Student: The target is a bacterial TPM domain-containing protein.

Target sequence: MDPVRILRHLITGQSAIKRAFPPATLTVIEQAIAHSETLHGGEIVFAVEASLDLPLLLQNQIIRERAIDVFSLLRVWDTEHNNGVLIYLLMADHDVEIVADRGIHTKVDQTIWETACDTMKTTFRHGQFEQGVLAGIDLSTRVLQQFFPASTGKRKSELPDRPVVL

Starting nanobody sequence: EVQLQESGGGLVQAGGSLRLSCAASGSISRYLSVGWYRQAPGKQREVVAVIFNTGITVYVDSVKGRFTISRDNAKNTVYLQMNSLKPEDTAVYYCNVLSISPDYSEEWGKGTLVTVSS

Computed backbone of the complex, before any changes:
């Protein structure tokens, strides 16, 4: 149990999200996800959460475990080809996880996702939250194009493009 | 629209090195990222390395530690230094630029062949 981490989560609230992701930034991210999905058959969801609840902190929940819970909560699995990707940001830790569904996970080396997360964290530490999220979407786009190329016809979005603020 | 031209491919022995160049006809700084891809015979084109406009780099595991992507914005050129080459690195290598904000833009080069003999 890390008392510094617990305190940080207790004092990190929605104002941290509002400063990092003002409405204009959320709109840019939504548009970037929509543009990305014209290039591939996959689905990208971005979610940001300020901090973990106290019970999770007392259980020493790590970001990966929370990201998997959020993946389930937001039904990112609910796609025809199991090709959803969650980008999850935990503000209190300045930490990010990328969770890819079965249709992607079995095909893609997980170290690319780990490197993408490190890239985003470095960008977040410089206060560049919009740029960091756009980098995550960019890399997800490049990976999804490989395995789920866009069809020549219109495709129906299976998951919402709008960022989720938890 | 930017046009991309790869160069530096060729035949090399296993364990050898090559440096690929991707020259752009205009500024690449407006793109979020530049990527190197490869396509081996009978396989899908796969991403190999990406460099972001921040300078941060991403590599697939199979090339990490052996390949280095870099950029020279003054020359509008991106490089891929490939060391300790293996026969499985044999492929046509493509560069591309991508922007997803404010507008979507993607441009591909024509590719350069790299052959690694055992």
């Amino acid at each position: 149990m890390d008392p510094v981490r617990i305190l940080r989560h207790l004092i990190t609230g929605q104002s941290a999200i509002k400063r990092a992701f003002p409405p204009a930034t959320l709109t840019v991210i939504e548009q970037a996800i929509a543009h990305s999905e014209t290039l591939h058959g996959g689905e990208i969801v971005f979610a940001v959460e300020a901090s973990l609840d106290l019970p999770l902190l007392l259980q020493n929940q790590i970001i990966r475990e929370r990201a998997i819970d959020v993946f389930s909560l937001l039904r990112v699995w609910d796609t025809e080809h199991n090709n959803g990707v969650l980008i999850y940001l935990l503000m209190a830790d300045h930490d990010v996880e990328i969770v890819a569904d079965r249709g992607i996970h079995t095909k893609v080396d997980q170290t690319i996702w780990e490197t993408a997360c490190d890239t985003m964290k470095t960008t977040f530490r410089h206060g560049q939250f919009e740029q960091g999220v756009l980098a995550g979407i960019d890399l997800s786009t490049r990976v999804l194009q490989q395995f789920f190329p866009a069809s020549t016809g219109k495709r129906k979005s299976e998951l919402p493009d709008r960022p989720v603020v938890l | 629209e930017v046009q991309l031209q790869e160069s530096g491919g060729g035949l090399v022995q296993a364990g050898g090195s090559l440096r690929l160049s991707c020259a752009a006809s205009g500024s690449i700084s407006r793109y979020l990222s530049v990527g190197w891809y490869r396509q081996a015979p009978g396989k899908q084109r796969e991403v190999v390395a990406v460099i972001f406009n921040t300078g941060i780099t991403v590599y697939v595991d199979s090339v990490k530690g052996r390949f280095t992507i870099s950029r020279d914005n003054a020359k509008n050129t991106v490089y891929l230094q490939m060391n300790s080459l293996k026969p499985e690195d044999t492929a046509v290598y493509y560069c591309n630029v991508l922007s997803i904000s404010p507008d979507y833009s993607e441009e591909w080069g024509k590719g350069t062949l790299v052959t690694v003999s055992s």

Tutor: Every structure and binding effect we discuss is a prediction, and nothing has been measured.

Student: Numbering each chain sequentially, what does P102S+E106T do to the nanobody?

Tutor: This mutant ranks far worse than the start, which remains the incumbent, our best design so far. Originally, binder Pro102 grazes target His35, and binder Glu106 hydrogen-bonds to target Gln145. Afterwards, the model cannot place the binder reliably. Its CDR3 loop may miss proline's stiffness or glutamate's reach, but the two cannot be separated here.

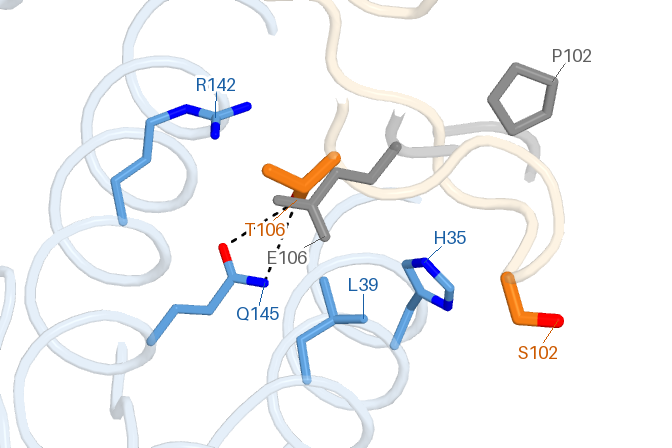
P102S+E106T near target His35, Leu39, Arg142 and Gln145, with old side chains gray, new ones orange and target residues blue. Dashes in these pictures mark polar contacts in a single prediction; the description keeps to bonds found in a majority of the models.

Student: What about S33F?

Tutor: It is predicted to be very harmful. Ser33, in the binder's CDR1, hydrogen-bonds to Asp138 and Arg142, a turn apart on a target helix. With phenylalanine, no dependable complex forms in the model. The ring lacks serine's hydroxyl and probably crowds this charged pair.

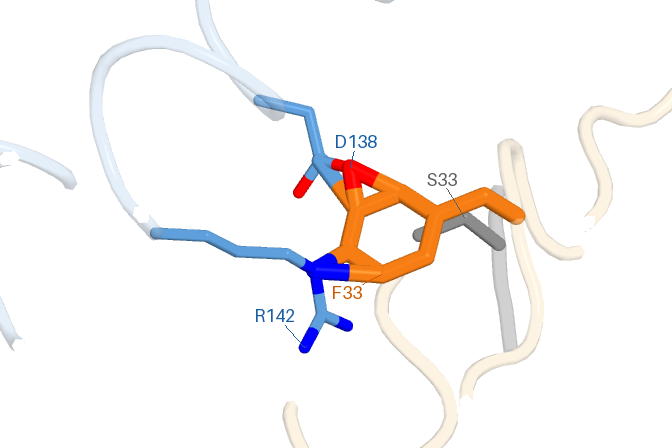
S33F beside target Asp138 and Arg142.

Student: How does T54N+E106D fare?

Tutor: The pair is predicted to improve binding and gives us a new incumbent. In the binder's CDR2, Thr54 has no stable partner, whereas Asn54 rests against target Gln131. In CDR3, the shorter Asp106 gives up glutamate's hydrogen bond and only brushes target Leu39 and Gln145. A backbone hydrogen bond to target His35 also passes from binder Ile100 to Ser99. Neither change can take the credit alone.

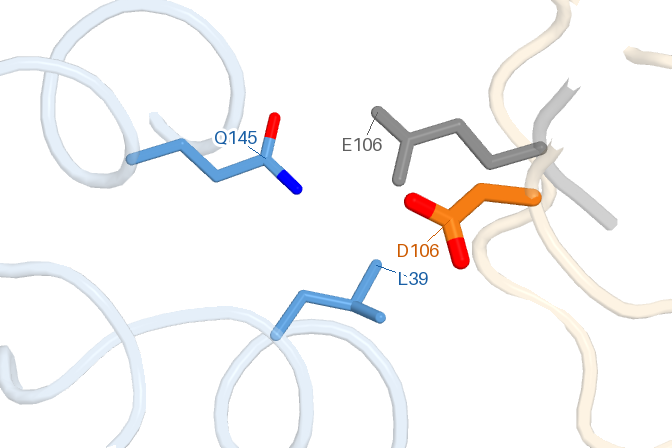
E106D beside target Leu39 and Gln145.

Student: And Y59I?

Tutor: It ranks better and is carried forward. Both tyrosine and isoleucine at this CDR2 position merely skim target Thr115, so the contacts do not explain the gain.

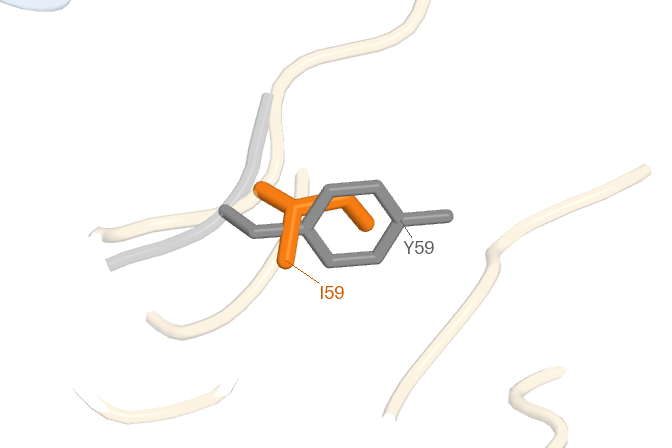
Y59I, with no target residue near enough to draw.

Student: What happens with S33A?

Tutor: By the model, this mutant is much less likely to bind. The binder loses its well-defined placement against target Asp138 and Arg142. Alanine adds no bulk, which suggests that serine's hydrogen-bonding hydroxyl matters in itself.

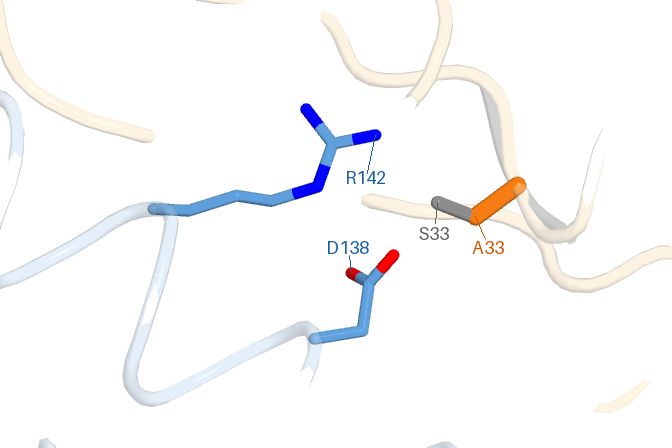
S33A overlaid on the earlier pose, with target Asp138 and Arg142.

Student: What does D103P do?

Tutor: It is predicted to be helpful and joins the incumbent. Neither aspartate nor proline makes lasting contact with the target. Nearby, however, binder Ile100 gains packing against target His35, Ser36 and Ile137 while leaving Leu134. Proline restricts the backbone, so it may help by shaping CDR3.

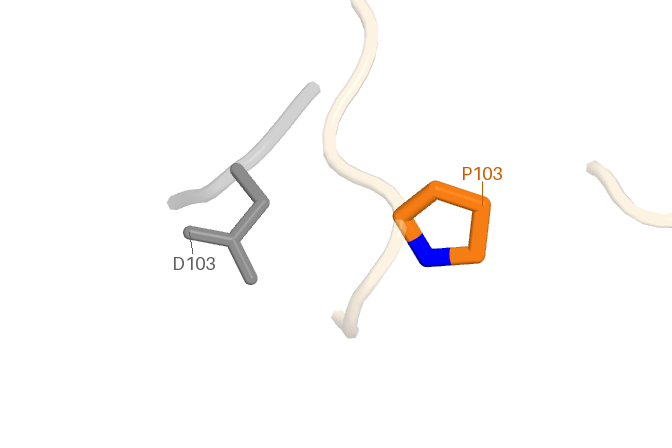
D103P, with the old binder overlaid on the new pose and no target residue near enough to draw.

Student: How about S33Y?

Tutor: That is predicted to impair binding severely. Serine's bonds to target Asp138 and Arg142 give way to an uncertain placement. Tyrosine has a hydroxyl too, but presumably holds it too far out, on too large a ring.

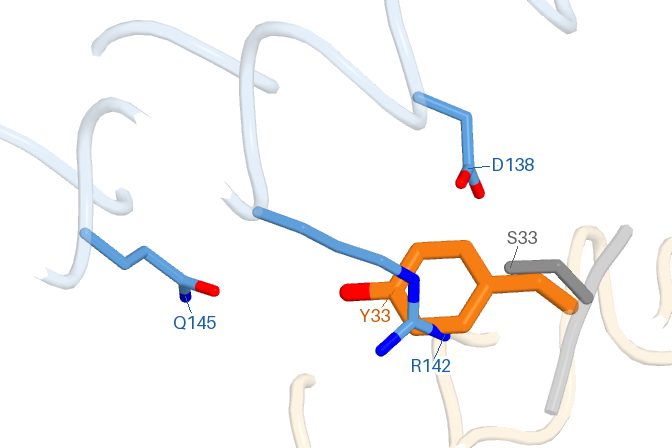
S33Y overlaid on the earlier pose, with target Asp138, Arg142 and Gln145.

Student: What is the effect of L32T?

Tutor: It ranks about the same, so the incumbent keeps Leu32. This CDR1 leucine lies against target Leu134 and Asp138, whereas threonine hydrogen-bonds to Asp138. The new polar bond may roughly repay the lost packing.

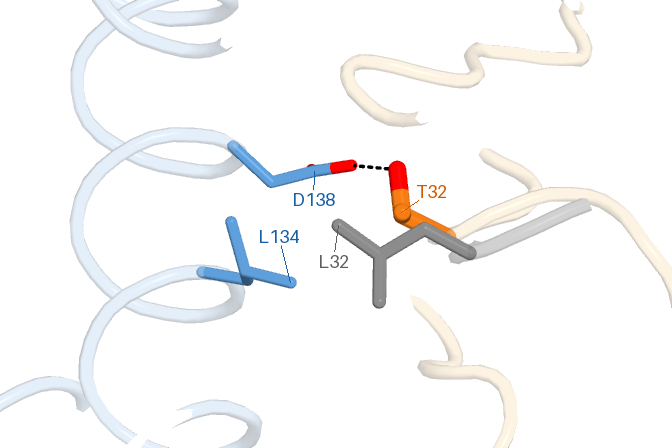
L32T beside target Leu134 and Asp138.

Student: And L98D?

Tutor: This mutant is more likely to bind, by the model, and becomes the incumbent. Leu98 in CDR3 presses against target Asp138, Thr141 and Arg142, while aspartate only grazes Asp138 and Arg142. Elsewhere, binder Glu46, Val47 and Ile56 gain packing with target Gln146, Arg142 and Thr122, respectively, and some hydrogen bonds to Gln146 and Arg142 disappear. A negative charge might suit the nearby arginine, but no salt bridge appears, so the cause is unclear.

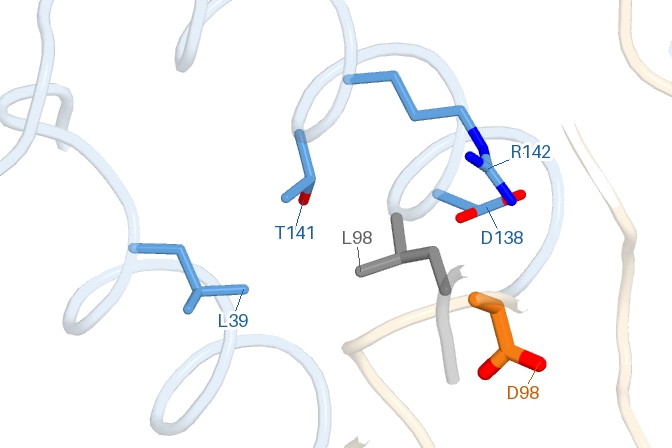
L98D among target Leu39, Asp138, Thr141 and Arg142.

Student: What comes of L32S+S33M?

Tutor: It ranks far worse. The binder adopts a different pose, and these positions leave target Leu134, Asp138 and Arg142. Binder Ser32 now brushes target Ile11, and binder Met33 lies against target Val4, Leu7 and Arg8. Losing Ser33 is a plausible cause, given the single changes there, though this pair does not isolate it.

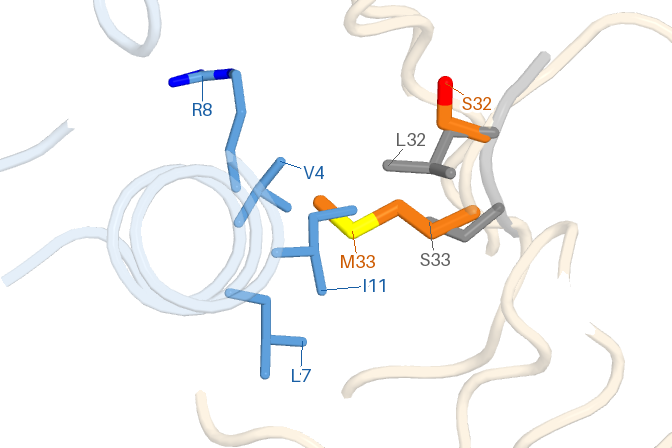
L32S+S33M near target Val4, Leu7, Arg8 and Ile11, with the old binder overlaid on the new pose.

Student: How does Y104F compare?

Tutor: It is predicted to be very harmful. Tyr104 in CDR3 leans on target His35, and with phenylalanine the model finds no trustworthy arrangement. Only a hydroxyl is removed, so that group seems important, although the packing contact does not show why.

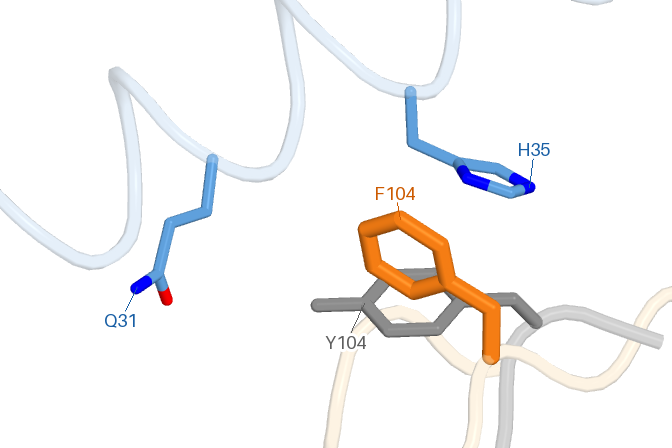
Y104F overlaid on the earlier pose, with target Gln31 and His35.

Student: What about L32M?

Tutor: The mutant ranks worse. Methionine touches target Leu134 and Asp138 just as leucine does, so the contacts offer no explanation. Its more flexible chain may cost more to hold in place.

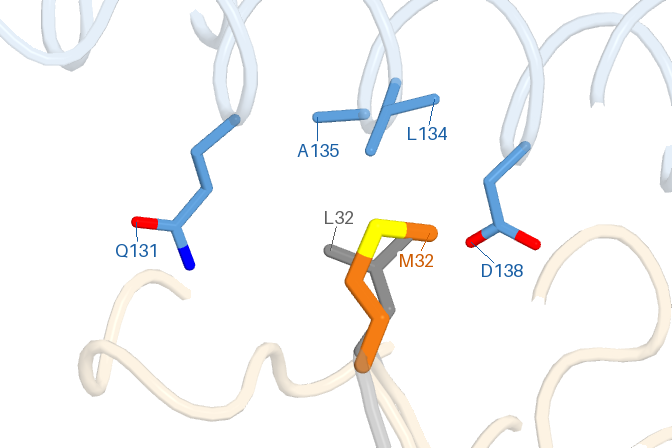
L32M near target Gln131, Leu134, Ala135 and Asp138.

Student: And V50H?

Tutor: It is predicted to impair binding greatly. Val50 in CDR2 sits against target Leu139. Histidine keeps that contact and adds a hydrogen bond to target Asp138. Target Arg142 gains a salt bridge with binder Asp106 and a bond to the backbone of binder Val97, but loses its bond to Ser33. The larger, polar side chain apparently disturbs an arrangement worth more than the added bonds.

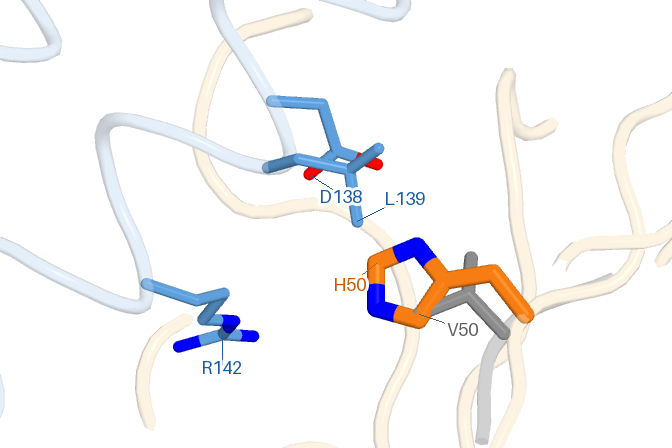
V50H beside target Asp138, Leu139 and Arg142.

Student: What does S33D do?

Tutor: Binding becomes much less likely, by the model. No convincing pose replaces the one in which serine bonds to target Asp138 and Arg142. Aspartate could attract the arginine, but would probably repel Asp138 beside it.

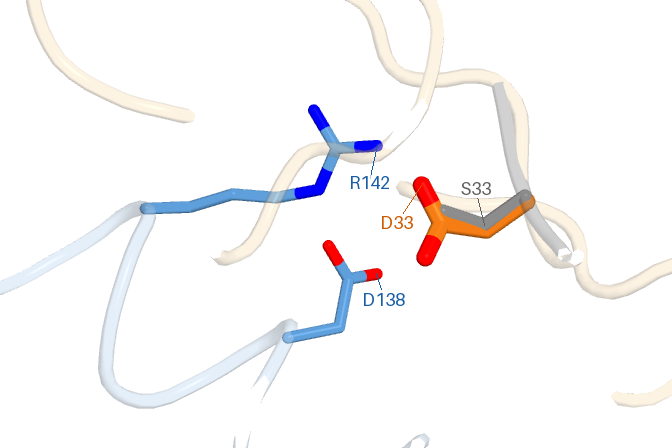
S33D overlaid on the earlier pose, with target Asp138 and Arg142.

Student: How does Y104S fare?

Tutor: It ranks far worse. The ring that meets target His35 is gone, and the binder's position becomes uncertain. Together with Y104F, this suggests that neither a bare ring nor a hydroxyl on a short chain can stand in for tyrosine.

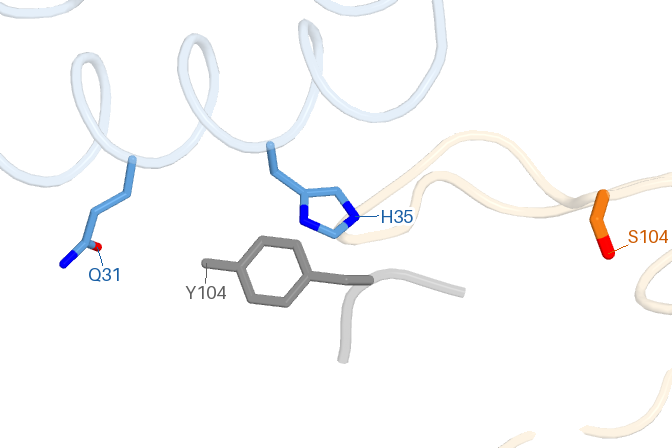
Y104S overlaid on the earlier pose, with target Gln31 and His35.

Student: What happens with F52Y?

Tutor: It is predicted to be harmless but no better, so the incumbent stands. Phe52 in CDR2 covers target Thr119, Ala135, Asp138 and Leu139. Tyrosine still lies against Ala135 and Asp138, and hydrogen-bonds to the former's backbone and to the latter. It leaves Thr119 and Leu139, however, and binder Val50 also loses Leu139. The gains and losses seem to cancel.

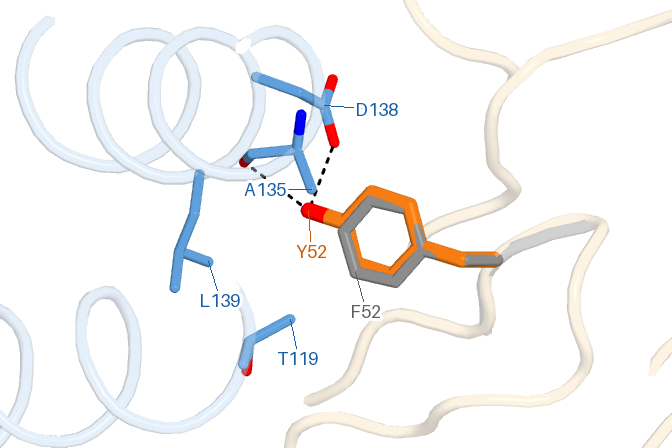
F52Y among target Thr119, Ala135, Asp138 and Leu139.

Student: And S99I+I100V?

Tutor: Together they are predicted to be very harmful. Binder Ile99 keeps serine's backbone bond to target His35, adds one to Asp138 and touches Thr141 and Arg142. Binder Ile100 nestles among target Ala32, Ser36, Leu134, Ile137, Asp138 and Thr141, but the shorter valine misses Ser36 and Leu134. Binder Leu32, Val50 and Phe52 lose packing too. Either added bulk at 99 or reduced bulk at 100 could be responsible.

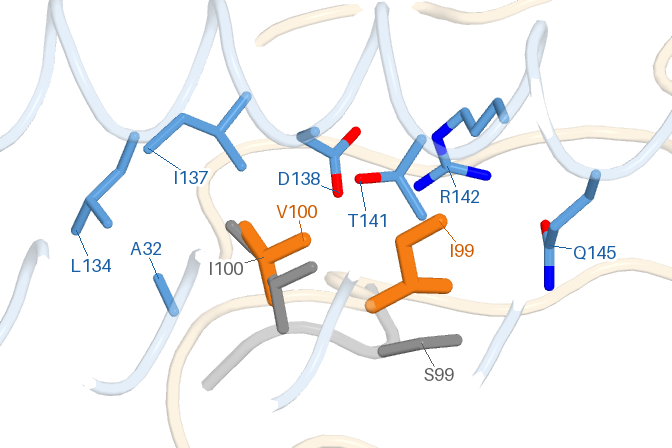
S99I+I100V near target Ala32, Leu134, Ile137, Asp138, Thr141 and Arg142.

Student: What about S33G?

Tutor: It ranks worse. Glycine only skims target Arg142, without serine's hydrogen bonds to it and to Asp138. Binder Asp98 also comes close to the like-charged target Asp138. The setback is milder than with alanine, perhaps because glycine leaves more room, but the hydroxyl still seems to be missed.

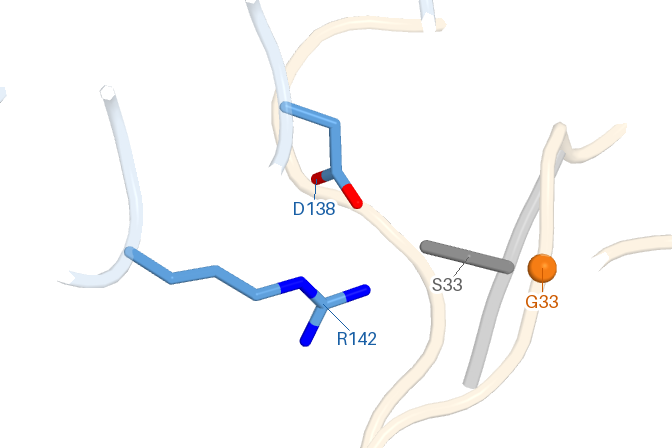
S33G beside target Asp138 and Arg142.

Student: Which design is best overall?

Tutor: The incumbent carrying T54N+Y59I+L98D+D103P+E106D. It ranks far better than the start, and its interface is predicted with confidence.

Final sequence: EVQLQESGGGLVQAGGSLRLSCAASGSISRYLSVGWYRQAPGKQREVVAVIFNNGITVIVDSVKGRFTISRDNAKNTVYLQMNSLKPEDTAVYYCNVDSISPPYSDEWGKGTLVTVSS

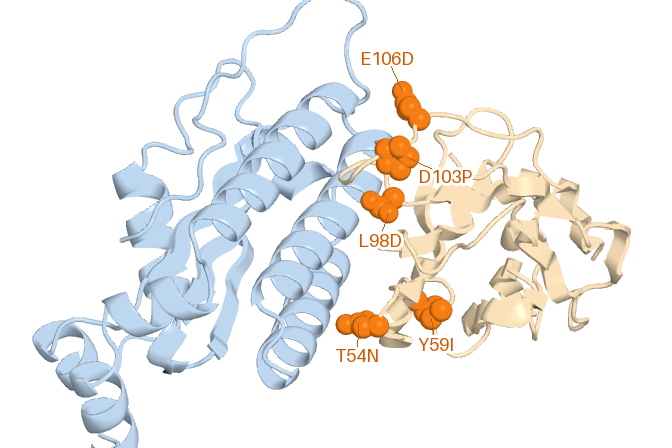
The whole final complex, with the target pale blue, the binder pale orange and side chains that differ from the start as orange spheres.

Student: So what does this target want from a binder?

Tutor: The predictions favor hydrogen bonds to target Asp138 and Arg142, surrounded by close packing along the helices. Binder Ser33 bonds to both, and every replacement tried ranks worse, whether larger, smaller or charged. Framework Tyr37 also bonds to target Arg142, though no mutant tests it.

Around that center, the model favors compact, nonpolar Val50 against target Leu139, phenylalanine or tyrosine at binder position 52, leucine or threonine at 32, and Tyr104 against target His35. Binder Ile100 supplies broad packing and is best kept with Ser99.

The predicted gains come from positions with light or no final contact: Ile59, Asp98, Pro103, and Asn54 together with Asp106. The predictions thus favor tuning the edges, while avoiding replacements for Ser33 or Tyr104, histidine at 50 and methionine at 32.